Side-chain swaps in an antibody against a DUF3791 protein

The target was a DUF3791 domain-containing protein from Bacteroidales: MDLEINDKNLYLLLPGKVSRMVQIYSHEYNIPIIEALKRFYLSDTYKKLADETTKLWHYGAVALYQEFIDELKNKENENGNK

The starting binder was an antibody Fv: VH: EVQLQESGTELVKPGASVKISCKASGYSSLDYLMHWVKQRPEQGLEWIGYISMKNLNTKYNEKFKVKATLTADQSSSTAYMQLNSLTSEDSAVYFCKRHDQLKLSDEYWGQGTTLTVSS VL: DIELTQSPSSLSASLGGKVTITCKASQDINDFLGWYQHKPGKGPRLLIHYTVILEPGIPSRFRGSGSGRDYSFSISNLEGGDIATYYCLQKYNSYTFGGGTKLEIK

Backbone model:
Amino acid sequence: MDLEINDKNLYLLLPGKVSRMVQIYSHEYNIPIIEALKRFYLSDTYKKLADETTKLWHYGAVALYQEFIDELKNKENENGNK
Amino acid sequence: EVQLQESGTELVKPGASVKISCKASGYSSLDYLMHWVKQRPEQGLEWIGYISMKNLNTKYNEKFKVKATLTADQSSSTAYMQLNSLTSEDSAVYFCKRHDQLKLSDEYWGQGTTLTVSS
Amino acid sequence: DIELTQSPSSLSASLGGKVTITCKASQDINDFLGWYQHKPGKGPRLLIHYTVILEPGIPSRFRGSGSGRDYSFSISNLEGGDIATYYCLQKYNSYTFGGGTKLEIK
Repeated sequence: MDLEINDKNLYLLLPGKVSRMVQIYSHEYNIPIIEALKRFYLSDTYKKLADETTKLWHYGAVALYQEFIDELKNKENENGNK
Repeated sequence: EVQLQESGTELVKPGASVKISCKASGYSSLDYLMHWVKQRPEQGLEWIGYISMKNLNTKYNEKFKVKATLTADQSSSTAYMQLNSLTSEDSAVYFCKRHDQLKLSDEYWGQGTTLTVSS
Repeated sequence: DIELTQSPSSLSASLGGKVTITCKASQDINDFLGWYQHKPGKGPRLLIHYTVILEPGIPSRFRGSGSGRDYSFSISNLEGGDIATYYCLQKYNSYTFGGGTKLEIK
């Protein structure tokens, strides 16, 4: 396969990666799947994933999950510093 | 900081019931699950069940469905576990654990409530 | 009901050494397995969730691995503060703890 990933075909990869990552998040934290999906799509991790130049599309679902969880915990620390 | 304060140590007779409390304090919502875990010396940990502090839905380990009843008072952020028809097998340390659904905080555990059932 | 068989039930190791604990599930649990540290007089502490994900503040000398039914947990560069009982927990369907492993450091 000589498929080169660019900004016009990246969208073909995203549903599978997003689906698996969101399923892990939803199950681990007992969050409804639709809410988990909404939170991911609003995250900086998703914005990076959707930008082909960041190359996060090389990450597997577990690596993306780790990145997303790290983002959420960092933001929790910034906002809950009291 | 979220903190969980459990009720004190209990000494009870076989056949009685007991109600253990777990009060959450700190600056947080009700968007979390309160779990209960049993620890017996030399036998390890057993999951009893949880209650959602937001909607009061419960889930139980099948082993404990008859033994335990989980309730909560949302206004005081307090979860309760009632244990019925106590026997010596119910002597244990009982922990509550907070598991947040909407924020990624660390898990929070109570200090444990020691229950001793003796004649 | 999903059973977890944790091995060994106890072990002893030297400071600076490495230990490995295993947890075998009665069925595939799709990597929904965590590892807890429990010291007397305190509540258990979650170290690792989803087989491999370290919790914040947990040093990388703690590691998890595995898939399907077979899972492992290791501690490298053992310190005196690692004396504890360690438990696996599955959360694929309901919640089940393994039998625990008491770690002594000599």

The site was mostly helical. The light chain met target Arg20, Ile24, His27 and Glu28, along with Tyr65, Gln66 and Lys73, while the heavy chain reached target Glu28, Tyr29, Asn30 and Arg39. Binder residues are labelled heavy or light and numbered sequentially along each chain. All structures and effects on binding here were computed, so they are informed guesses rather than measurements. Each step was made on, and compared with, the best design so far, called the working design.

1. Heavy L102F, K103R and D106P came together in CDR-H3. Heavy Leu102 had rested on target Arg39, Lys103 had grazed target Glu76, and Asp106 had no lasting contact. With these swaps in place, the binder was predicted to bind far better, and it became the working design. Heavy Phe102 spread across target Ile31, Glu35 and Arg39, Arg103 settled against target Glu76, and Pro106 made no stable contact. Larger side chains may have improved the fit, and proline may have stiffened the loop, but no single swap could be credited.

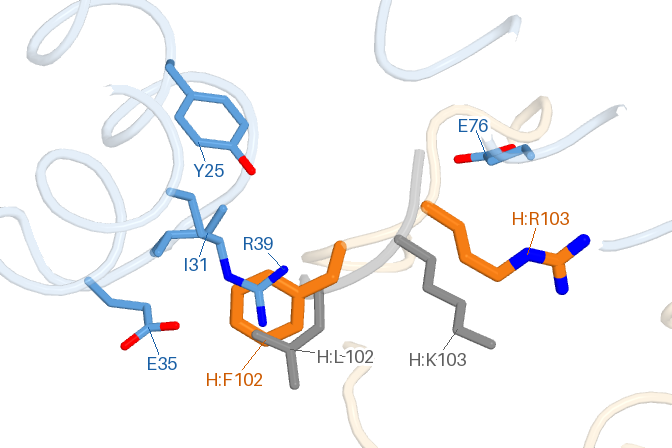
Heavy L102F and K103R near target Ile31, Glu35, Arg39 and Glu76, with old side chains gray, new ones orange and target residues blue. The close-ups each come from a single predicted structure, whose polar contacts are dashed; the description keeps to bonds found in a majority of the models.

2. Heavy L104P was combined with light Y50H and P56G. Heavy Leu104 had lain against target Tyr29, Ile69, Leu72 and Lys73, its backbone hydrogen-bonded to Glu76. Light Tyr50 had hydrogen-bonded to target Arg20 and covered Ile24 and Glu28, and light Pro56 had touched target Lys73. The combination tended to leave predicted binding alone and was not kept. Heavy Pro104 lost target Tyr29 and Glu76, light His50 retained only target Ile24, and light Gly56 had no regular partner. New contacts elsewhere, including a backbone hydrogen bond from heavy Phe102 to target Tyr25, may have compensated.

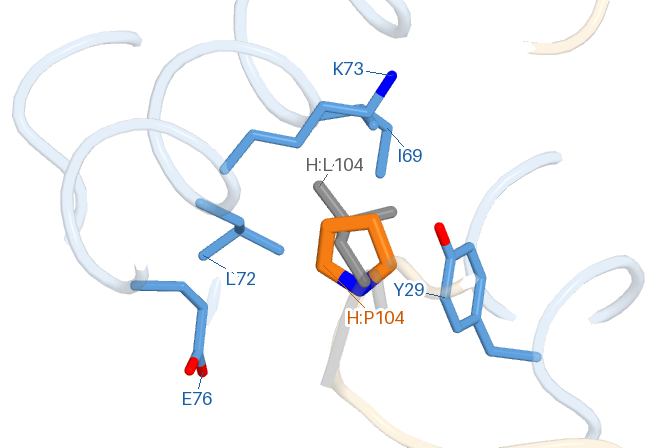
Heavy L104P beside target Tyr29, Ile69, Leu72, Lys73 and Glu76.

3. The binder was altered by light Y50K, replacing the tyrosine that met target Arg20, Ile24 and Glu28. Its modelled grip was thereby greatly loosened, and the swap was dropped. No reliable arrangement of the complex emerged. Lysine lacks a flat ring for packing, and its charge may have been unwelcome beside target Arg20.

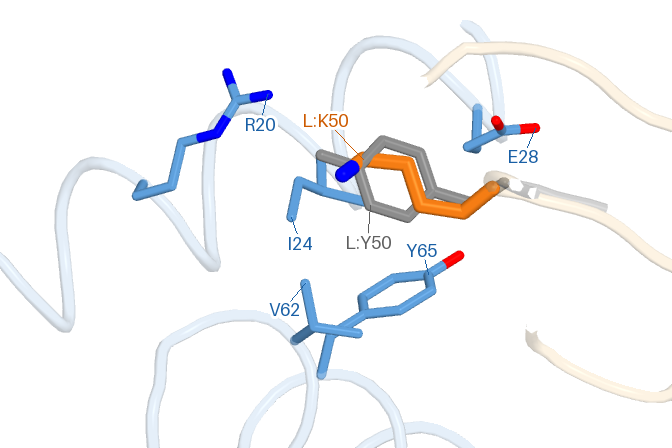
Light Y50K laid onto the earlier pose, near target Arg20, Ile24 and Glu28.

4. Light Y50S put a small hydroxyl side chain in place of that same tyrosine. Compared with the working design, it was predicted to reduce affinity sharply and was set aside. The serine only brushed target Ile24, and light Lys91 lost its hydrogen bond to the backbone of target Glu28, although light Asp31 gained a salt bridge to target Arg20. Since histidine had been tolerated alongside other swaps, a ring was probably what this position needed.

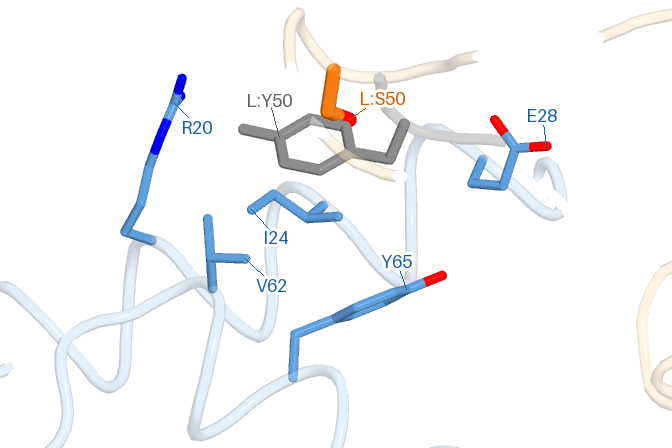
Light Y50S with target Arg20, Ile24 and Glu28.

5. Heavy Y50W, D100I and S105R were made together. Heavy Tyr50 and Asp100 had skimmed target Asn30 and Tyr29, respectively, and heavy Ser105 had made a backbone hydrogen bond to target Glu76. Due to these swaps, the computed interaction was undermined, and none was retained. Heavy Trp50 and Ile100 found no lasting partner, Arg105 scarcely reached target Glu76, and heavy His99 lost its bond to the backbone of target Glu28. The lost hydrogen bonds may have outweighed new contacts at heavy Phe102.

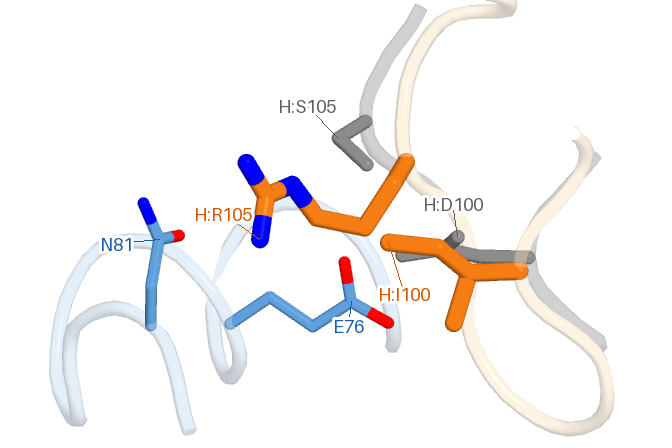
Heavy S105R and D100I with target Glu76 and Asn81.

6. Heavy H99D replaced a histidine that had hydrogen-bonded to the backbone of target Glu28 and leaned on Tyr29. With aspartate in place, the binder was expected to bind far worse, so histidine stayed. The variant could not be placed with confidence. A carboxylate cannot donate a hydrogen bond and may have been repelled by target Glu28.

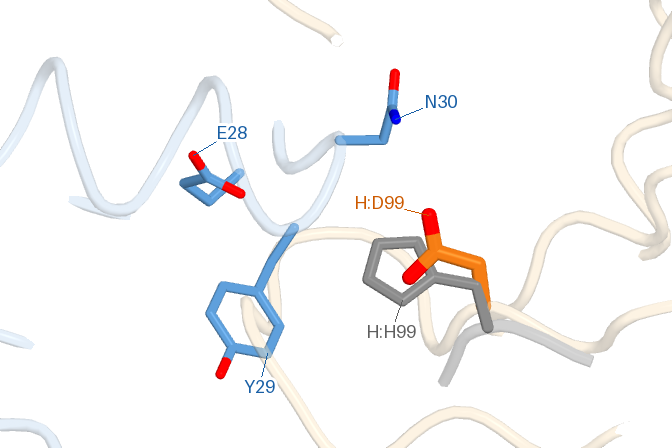
Heavy H99D laid onto the earlier pose, beside target Glu28, Tyr29 and Asn30.

7. Consider light Y95H, at a CDR-L3 tyrosine with no persistent target contact. It tended to leave modelled binding unchanged and was not adopted. Histidine made no persistent contact either, which suggested that the position contributed little directly.

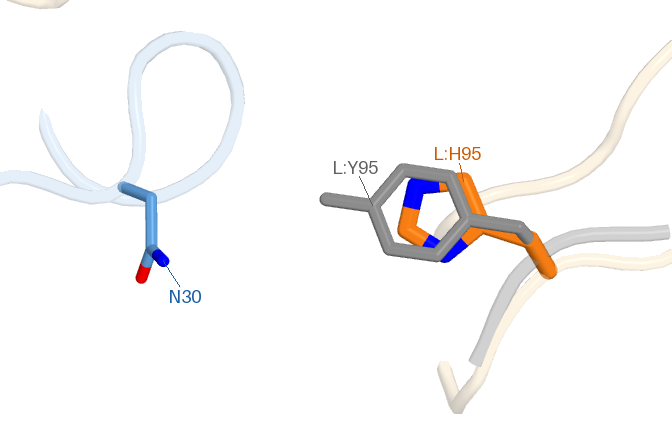
Light Y95H with target Asn30.

8. The binder was altered by heavy L33K, at a CDR-H1 leucine that had pressed against target Asn30. Its predicted hold became much weaker, and leucine was kept. No dependable pose was found, but partly burying a charge where leucine had fitted could have been costly.

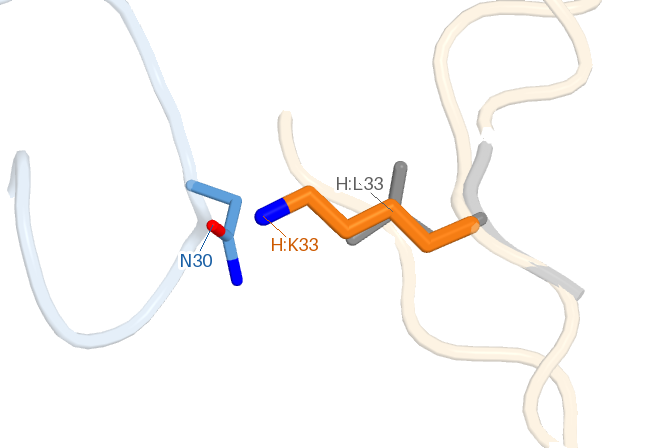
Heavy L33K laid onto the earlier pose, next to target Asn30.

9. Heavy H99K returned to the histidine that engaged target Glu28 and Tyr29. Against the working design, it was predicted to lower affinity greatly and was discarded. Lysine still lay against target Tyr29 but lost the hydrogen bond to the Glu28 backbone. With both charges disfavored, histidine's shape and bonding geometry seemed to matter most.

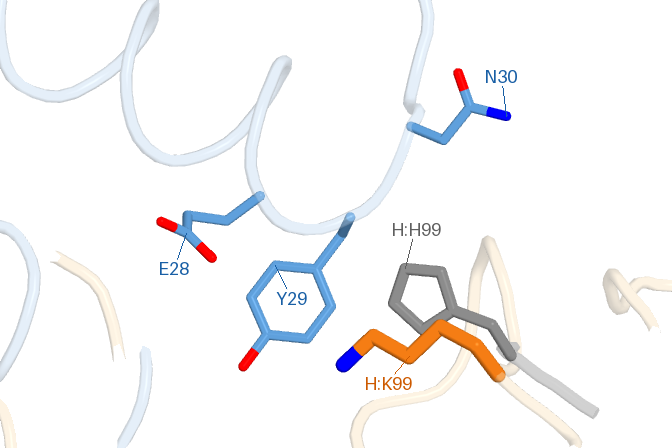
Heavy H99K beside target Glu28, Tyr29 and Asn30.

10. Light F32R exchanged a CDR-L1 ring that had covered target Ile24, His27 and Glu28. Owing to this swap, the modelled interaction was severely undermined, and the working design stood. The pose was too uncertain to show new contacts. A flexible, charged arginine was presumably a poor substitute for a flat nonpolar face on this helix.

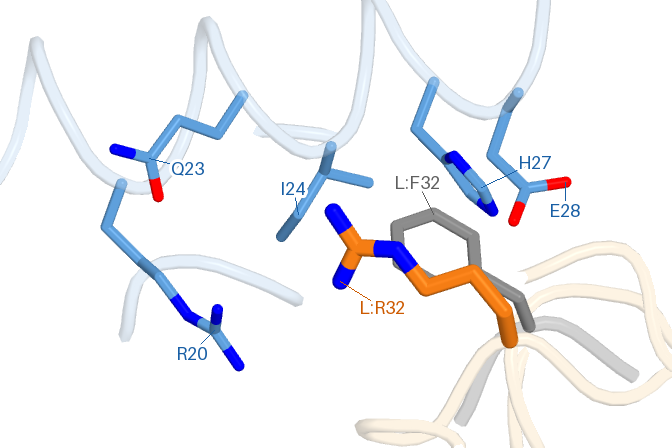
Light F32R near target Ile24, His27 and Glu28.

11. Heavy F102D replaced the ring lying across target Ile31, Glu35 and Arg39. With aspartate there, the binder was predicted to bind about as well, and phenylalanine remained in the working design. Aspartate only just reached target Arg39, while heavy Gln101 gained a backbone hydrogen bond to that arginine. This bond, or charge attraction, may have offset the lost packing. The ring therefore appeared dispensable, despite being part of the gain in step 1.

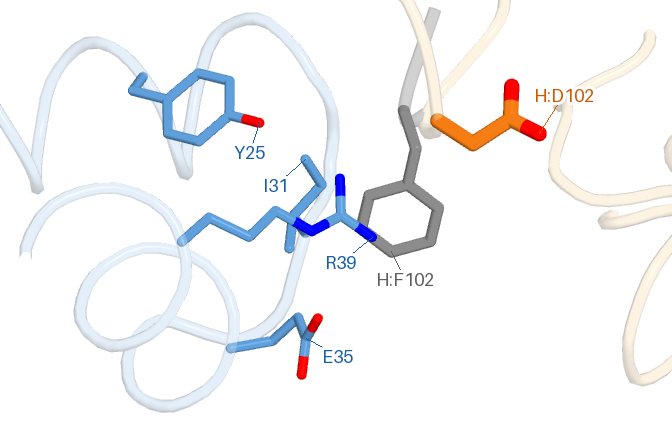
Heavy F102D with target Tyr25, Ile31, Glu35 and Arg39.

12. Consider heavy D100S and F102L together with light F32L. Heavy Asp100 had grazed target Tyr29, heavy Phe102 had covered target Ile31, Glu35 and Arg39, and light Phe32 had sat on target Ile24, His27 and Glu28. The set greatly worsened predicted binding and was dropped. No trustworthy pose resulted. Losing the light-chain ring was a plausible cause, given step 10, but the three effects could not be separated.

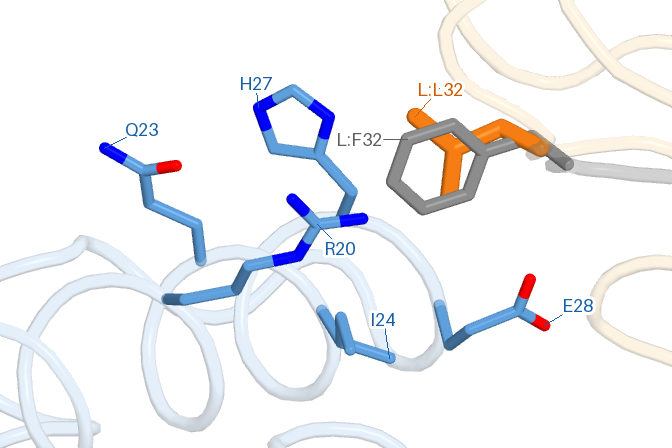
Light F32L near target Ile24, His27 and Glu28.

13. The binder was altered by light I53H, where isoleucine had nestled against target Tyr65 and Gln66. Its computed grip loosened drastically, so isoleucine stayed. The variant's placement was uncertain, but a polar, planar ring probably suited this spot less than a branched hydrocarbon.

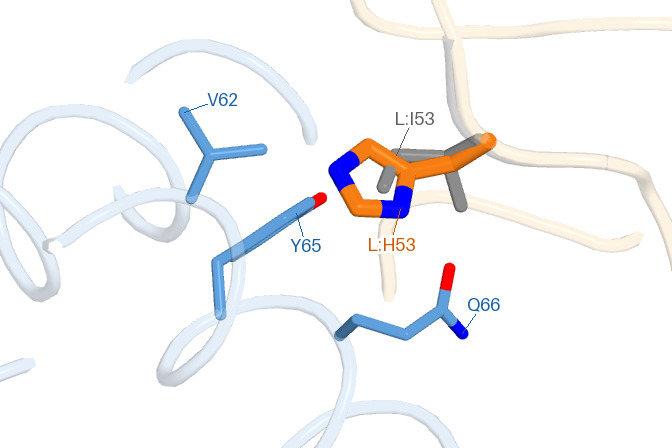
Light I53H laid onto the earlier pose, by target Val62, Tyr65 and Gln66.

14. Heavy Y50I and F102L accompanied light K91Y. Heavy Tyr50 had brushed target Asn30, and heavy Phe102 had covered target Ile31, Glu35 and Arg39. Light Lys91 had lain against target Glu28, forming a salt bridge with it and a hydrogen bond to its backbone, while its own backbone bonded to target His27. Relative to the working design, the set was predicted to reduce affinity steeply and was rejected. No convincing complex emerged. Tyrosine could not have kept the salt bridge, a likely cause, although that swap was never tested alone.

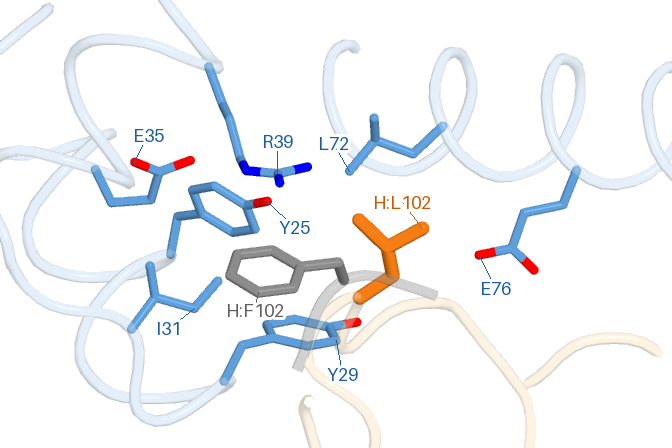
Heavy F102L laid onto the earlier pose, near target Ile31, Glu35 and Arg39.

15. Heavy N55D turned an amide into a carboxylate at a CDR-H2 position with no stable target contact. Due to this swap, the predicted interaction was reinforced, and the variant became the working design. Aspartate made no stable contact either, so the contacts did not explain the gain.

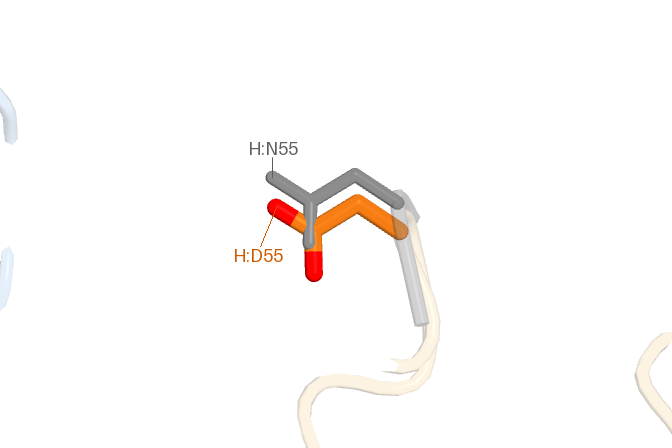
Heavy N55D, with no target residue close enough to be drawn.

The best design overall carried heavy N55D, L102F, K103R and D106P: VH: EVQLQESGTELVKPGASVKISCKASGYSSLDYLMHWVKQRPEQGLEWIGYISMKDLNTKYNEKFKVKATLTADQSSSTAYMQLNSLTSEDSAVYFCKRHDQFRLSPEYWGQGTTLTVSS VL: DIELTQSPSSLSASLGGKVTITCKASQDINDFLGWYQHKPGKGPRLLIHYTVILEPGIPSRFRGSGSGRDYSFSISNLEGGDIATYYCLQKYNSYTFGGGTKLEIK

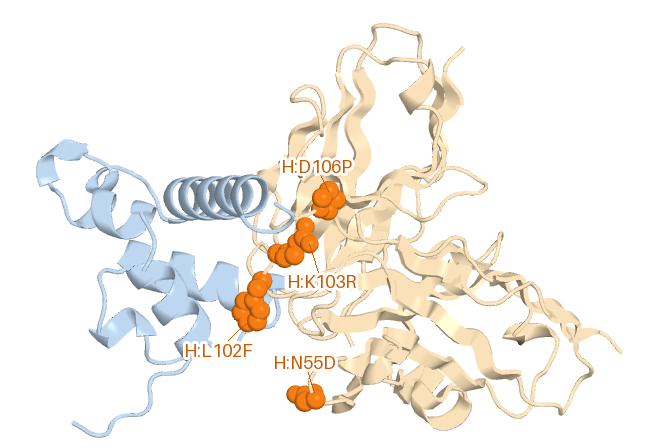
The final complex, with the target pale blue, the binder pale orange and side chains that differ from the start as orange spheres.

This design was predicted to bind far better than the start, with moderate confidence in its modelled interface. Its CDR-H3 swaps were favored as a group, and heavy Asp55 on its own.

The predictions favored a binder built around target Ile24 through Asn30. That meant rings at light 32 and 50, a histidine at heavy 99 bonding to the backbone of target Glu28, a nonpolar leucine at heavy 33 and, less certainly, a lysine at light 91 pairing with target Glu28. Against target Tyr65 and Gln66, they favored a branched nonpolar side chain at light 53. There was latitude at heavy 102 and light 95 and, within one combination, at heavy 104 and light 56. The predictions argued against charged replacements at heavy 33 and 99 or light 32 and 50, a small side chain at light 50, and histidine at light 53.